# Changing a nanobody's loops against a Runella LytTR protein

The target is an HTH LytTR-type domain-containing protein from Runella sp., possibly just one domain of it: MIALTQPNLPAFTQLSLLGGHVRIDFCDIVFIEGQGNYTKFHTREGQRILTSKSLSFYRETLPAEFLRVHKSYFVNSLFIKALDKEVVLLTNEVSIPVSRRRRREIKLQTSLQKI

The starting binder was a 125-residue nanobody: QVQLQESGGGLVQAGGSLRLSCAASGRTNKIFAMGWFRKAPGKEREFVAAIRLLVGETYYADSVKGRFAFSRDNAKNTVYLQMNSLKPEDTAVYYCVARGGPEGSLRREDKYDYWGQGTQVTVSS

The site took in the target's loop around Phe12, helical Phe26 and Cys27, a helix-to-loop stretch from Arg59 to Glu65, and helical Leu112 and Gln113. The nanobody's CDR1 reached from Phe12 to Glu65, with framework residues also gathered around Phe12. CDR2 touched Phe26, Glu65 and their surroundings, and CDR3 met Ala64, Leu112 and Gln113.

All structures and binding changes here were computed, and none was measured in the lab. Each mutant was made from, and compared with, the best design so far, called the template. Numbering is sequential along each chain, with no antibody scheme.

## Arg52Gly

The binder's Arg52, in CDR2, formed a salt bridge with target Glu65 and a hydrogen bond to the backbone of Gln113. Replacing it with glycine was predicted to diminish binding, so the template stayed. The mutant could not be placed reliably on the target, plausibly because glycine has no side chain to make either link.

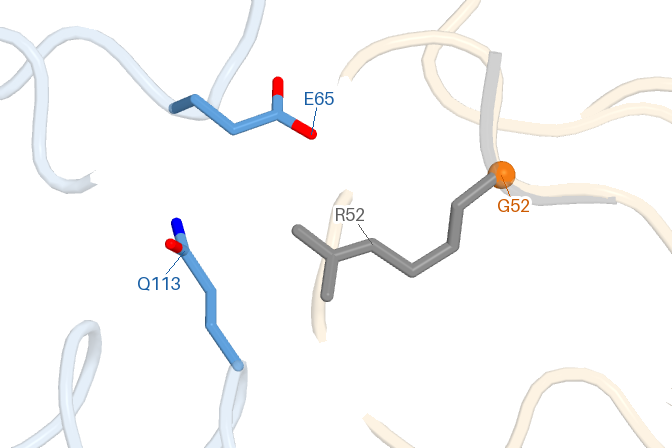
Arg52Gly overlaid on the earlier pose near target Glu65 and Gln113, with the old side chain gray, the new residue orange and the target blue. Only one of the repeated predictions is pictured each time, with dashes for its possible hydrogen bonds; the text counts only contacts that most of the models share.

## Glu103Ile

In CDR3, Glu103 rested against target Leu112. The isoleucine mutant was a poorer predicted binder and was dropped. Its pose was uncertain, and the contacts don't explain why a greasy side chain fared badly beside a leucine.

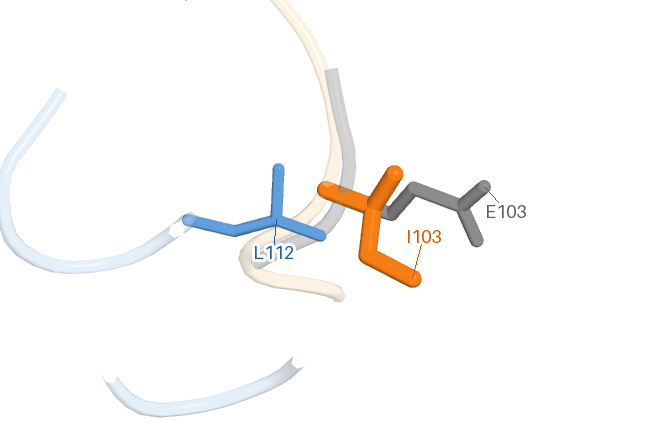
Glu103Ile beside target Leu112.

## Phe32Ile and Pro102Ser

Phe32 in CDR1 lay against target Glu65, while Pro102 in CDR3 touched Ala64 and Gln113. With both changed, predicted affinity was lower, and neither change was kept. No dependable pose emerged. Both swaps removed a ring from the interface, but their effects cannot be separated.

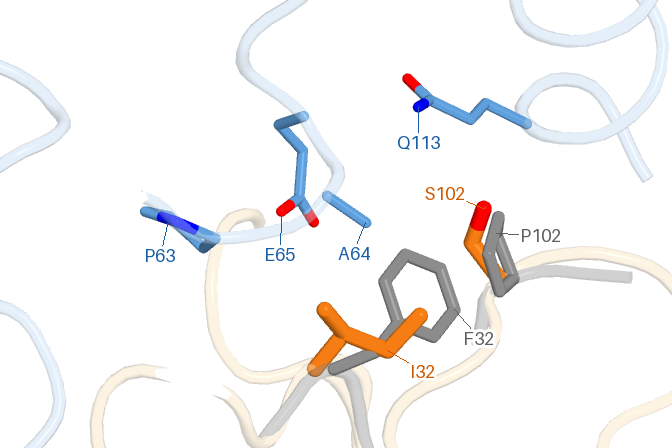
Phe32Ile and Pro102Ser overlaid on the earlier pose, with target Pro63, Ala64, Glu65 and Gln113.

## Gly104Ser

Gly104 in CDR3 had no consistent contact with the target. Serine here was predicted to boost binding, and this mutant became the template.

Ser104 made a backbone-to-backbone hydrogen bond with target Leu112. Glycine has the same backbone groups, so serine probably helped by restricting the loop to a shape that presented them. CDR1 shifted too: Asn29 traded its hydrogen bond to target Gln14 for one to the Thr61 backbone, and Phe32 reached Gln113.

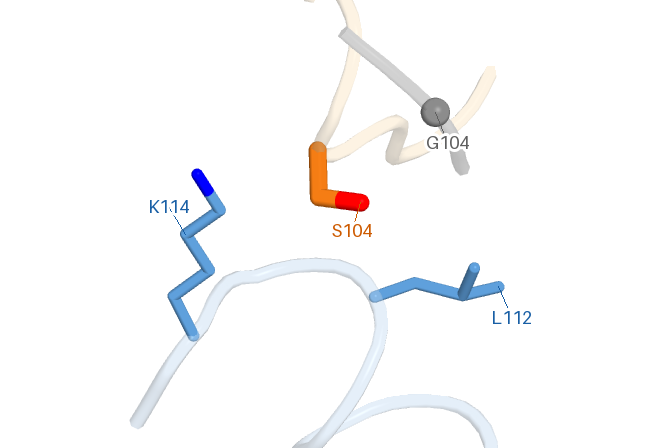
Gly104Ser near target Leu112 and Lys114, with the old binder overlaid on the new pose.

## Phe32Tyr and Val55Ser

The binder's Phe32 now touched target Glu65 and Gln113, and Val55 in CDR2 leaned on Leu78. The double mutant was a better predicted binder, and both changes were carried forward.

Tyr32 kept the ring's contacts, whereas Ser55 only grazed Leu78. The binder's Arg52 lost its Glu65 salt bridge and gained a hydrogen bond to Gln113, and Ser104 settled against Leu112. Tyrosine's hydroxyl may suit its polar neighbors, but neither change was tested alone.

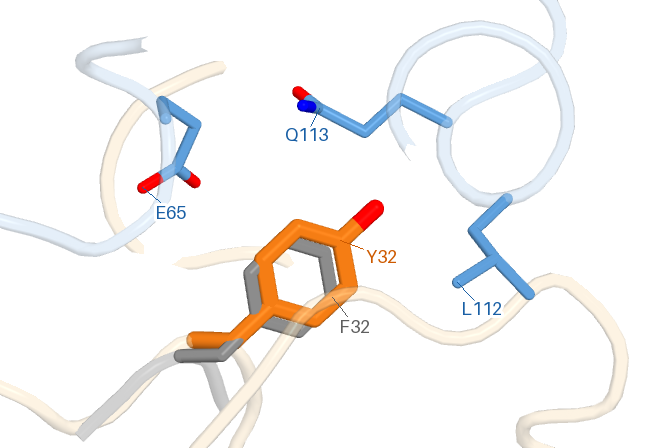
Phe32Tyr with target Glu65, Leu112 and Gln113.

## Gly26Met

The binder's Gly26, at the start of CDR1, made no lasting target contact. Methionine was predicted to weaken binding sharply and was not adopted. The complex became uncertain. Glycine allows backbone angles that other residues resist, and the loop may depend on that.

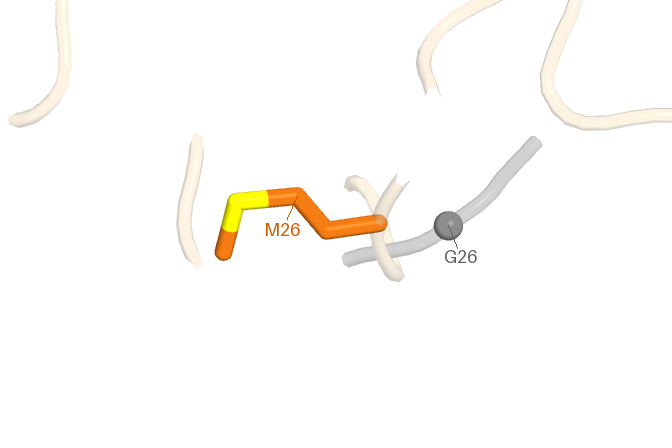
Gly26Met, with no target residue close enough to draw.

## Arg27Asp

Next door in CDR1, Arg27 formed a salt bridge with target Glu60. Aspartate gave a much lower predicted affinity, so arginine stayed. There was no trustworthy pose to inspect, but reversing the charge likely turned attraction to Glu60 into repulsion.

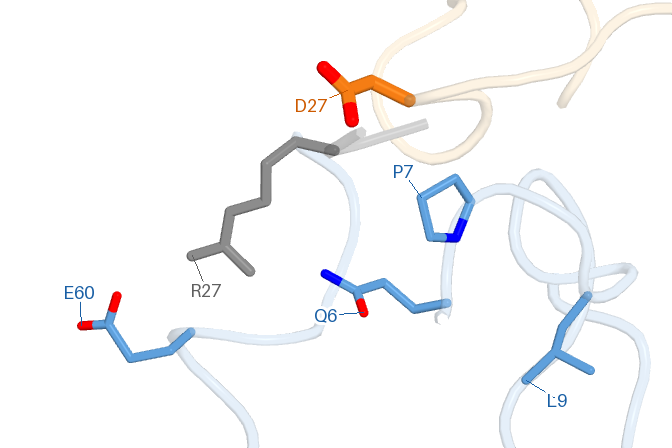
Arg27Asp with target Gln6, Pro7, Leu9 and Glu60.

## Pro102Phe

The template's Pro102 still sat against target Ala64 and Gln113. The phenylalanine mutant was a far poorer predicted binder and was set aside. It found no convincing placement, perhaps because a large, rigid ring fit badly between those residues.

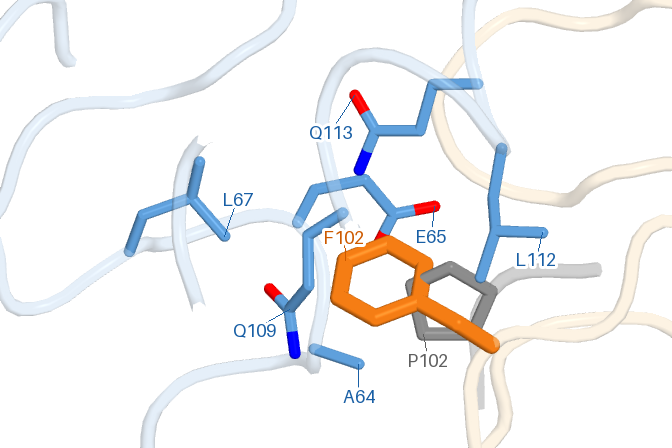
Pro102Phe among target Ala64, Glu65, Leu67, Gln109, Leu112 and Gln113.

## Tyr32Arg

The binder's Tyr32 lay against target Glu65 and Gln113. Arginine was predicted to diminish binding greatly, and tyrosine remained. Although a positive charge could in principle pair with Glu65, no reliable pose resulted. The flat aromatic ring may matter more here than charge.

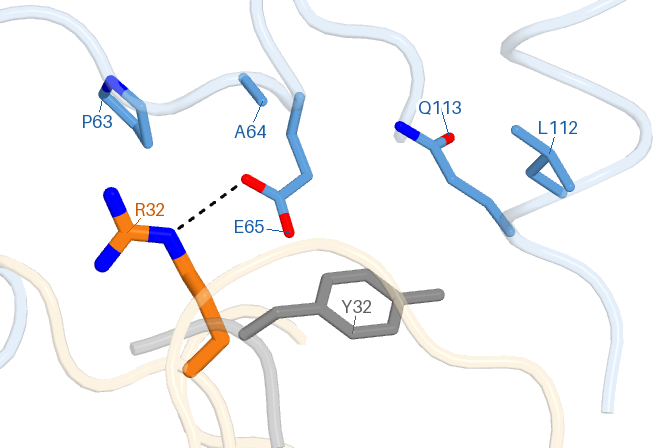
Tyr32Arg with target Pro63, Ala64, Glu65, Leu112 and Gln113.

## Glu103Pro

By now the binder's Glu103 only brushed target Leu112. Predicted affinity was far lower with proline, leaving the template unchanged and the mutant's pose in doubt. So faint a contact hardly explains the loss. Proline and the earlier isoleucine both constrain the backbone and remove a charge, and either effect could unsettle CDR3.

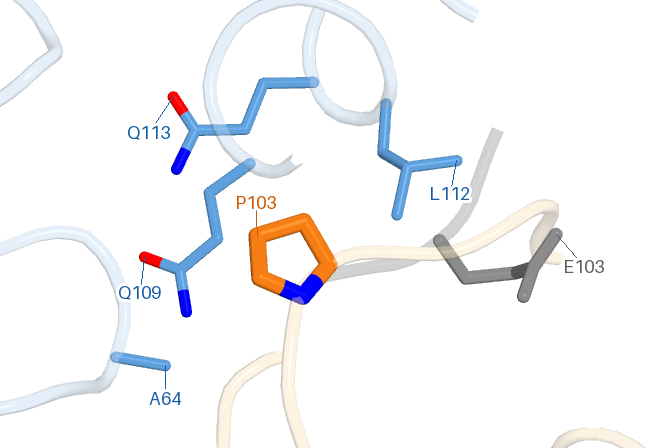
Glu103Pro near target Ala64, Gln109, Leu112 and Gln113.

## Gly26Trp

This mutant put tryptophan at the binder's Gly26, which still had no regular target partner. It was predicted to weaken binding severely and was discarded. As with methionine, the placement was unreliable, suggesting that CDR1 needs glycine's flexibility or small size here.

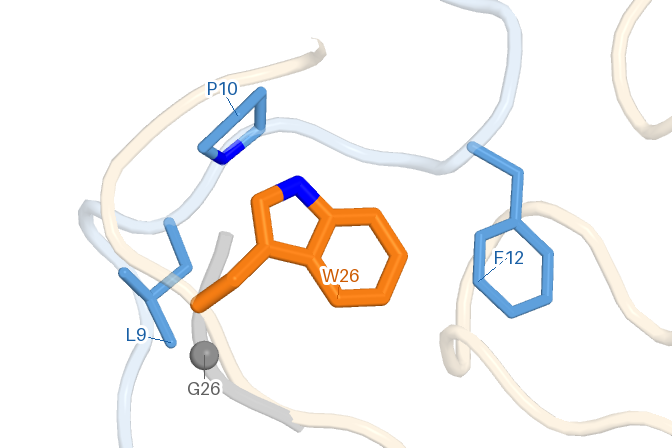
Gly26Trp near target Leu9, Pro10 and Phe12.

## Pro102Asn

Asparagine replaced the CDR3 proline that touched target Ala64 and Gln113. The result was a much poorer predicted binder, so Pro102 stayed. The pose was unresolved, but a polar amide may be a costly substitute for a nonpolar contact.

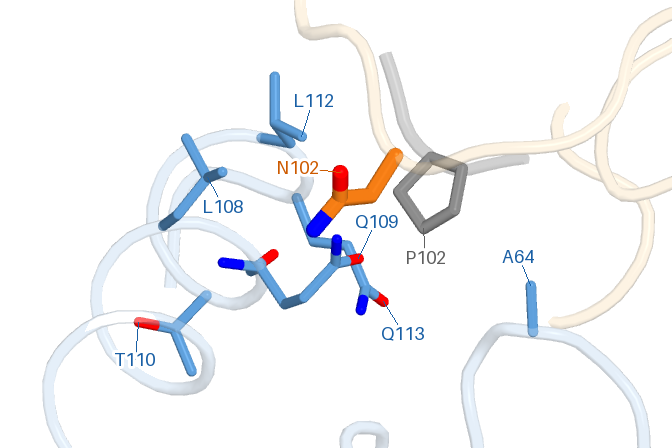
Pro102Asn overlaid on the earlier pose, with target Ala64, Leu108, Gln109, Thr110, Leu112 and Gln113.

## Thr28Val

Thr28 in CDR1 rested on target Phe12. With valine, predicted affinity was higher, and the mutant took over as template.

Val28 touched Pro10 and Ala11 as well as Phe12. Valine is shaped like threonine but has a methyl in place of the hydroxyl, which probably suited this nonpolar loop. Elsewhere, the binder's Leu54 moved from target Cys27 and Leu78 to Pro63.

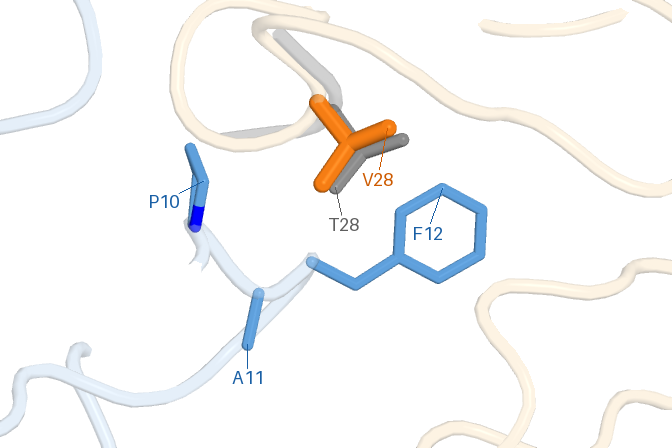
Thr28Val with target Pro10, Ala11 and Phe12.

## Pro102Leu

Here the binder's Pro102, still against target Ala64 and Gln113, became leucine. The change was predicted to strengthen binding and joined the template.

Leu102 kept those partners and added Gln109 and Leu112. The binder's Leu54 returned to Cys27 and Leu78, while Tyr32 let go of Gln113. Leucine likely offered more reach than proline, a more adaptable shape than phenylalanine, and a greasier surface than asparagine or serine.

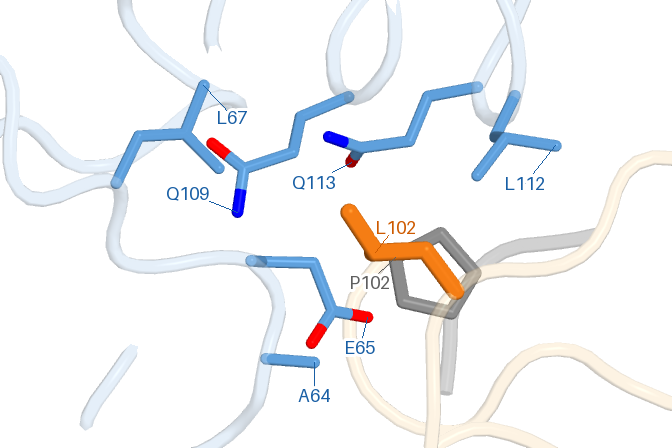
Pro102Leu among target Ala64, Glu65, Leu67, Gln109, Leu112 and Gln113.

## Arg52Gln and Ser104Arg

The binder's Arg52 now made only glancing contact with target Gln113, while Ser104 touched Leu112 and hydrogen-bonded to its backbone. Together the changes were predicted to diminish binding steeply, and neither was retained. The mutant had no credible pose. Arginine may have crowded Leu112 or been repelled by target Lys114, though the change at 52 could also be responsible.

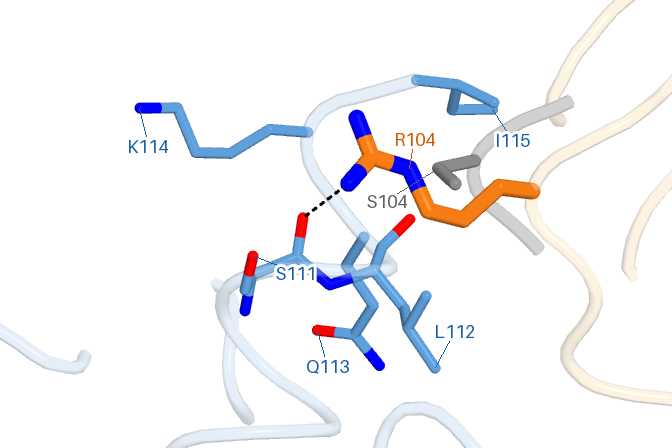
Ser104Arg with target Ser111, Leu112, Gln113, Lys114 and Ile115.

## Ser104Gly

This change restored glycine where the binder's Ser104 had nestled against target Leu112 and bonded to its backbone. Predicted affinity was much lower, so serine stayed.

Gly104 held no stable contact, and the binder's Leu102 lost Leu112 as well. That supports the idea that serine steadies CDR3 against this helix.

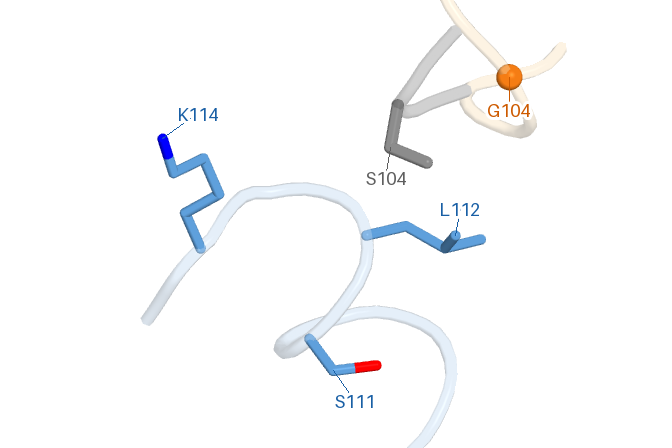
Ser104Gly near target Ser111, Leu112 and Lys114.

## The resulting design

The best design carried Thr28Val, Phe32Tyr, Val55Ser, Pro102Leu and Gly104Ser. It was a far better predicted binder than the start, with a confidently modelled interface.

Its sequence: QVQLQESGGGLVQAGGSLRLSCAASGRVNKIYAMGWFRKAPGKEREFVAAIRLLSGETYYADSVKGRFAFSRDNAKNTVYLQMNSLKPEDTAVYYCVARGGLESSLRREDKYDYWGQGTQVTVSS

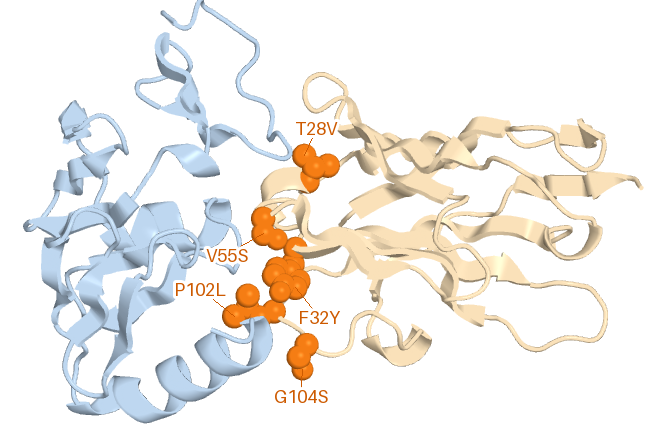
The final complex, with the target pale blue, the binder pale orange and side chains that differ from the start as orange spheres.

## What this target wants from a binder

The predictions favor a nonpolar cradle for target Phe12, formed by the binder's Ala24, Val28, Met34, Leu53 and Val79, with Asn77 bonding to Phe12's backbone. The binder's Leu54 covers target Phe26, Cys27 and Leu78. Of these binder positions, only 28 was varied.

Around target Glu60, they favor a positive charge at binder position 27, alongside the untested backbone hydrogen bonds from Asn29 and Lys30. An aromatic ring at 32 appears to suit target Glu65. Against the target's Leu112 helix, they favor a flexible aliphatic side chain at 102 and serine at 104, whose backbone bonds to Leu112.

The predictions argue against bulk at binder position 26, an acid at 27, arginine at 32, aromatic or polar residues at 102, and glycine at 104. They also favor keeping Glu103 and, less certainly, Arg52, even though both ended with little direct contact.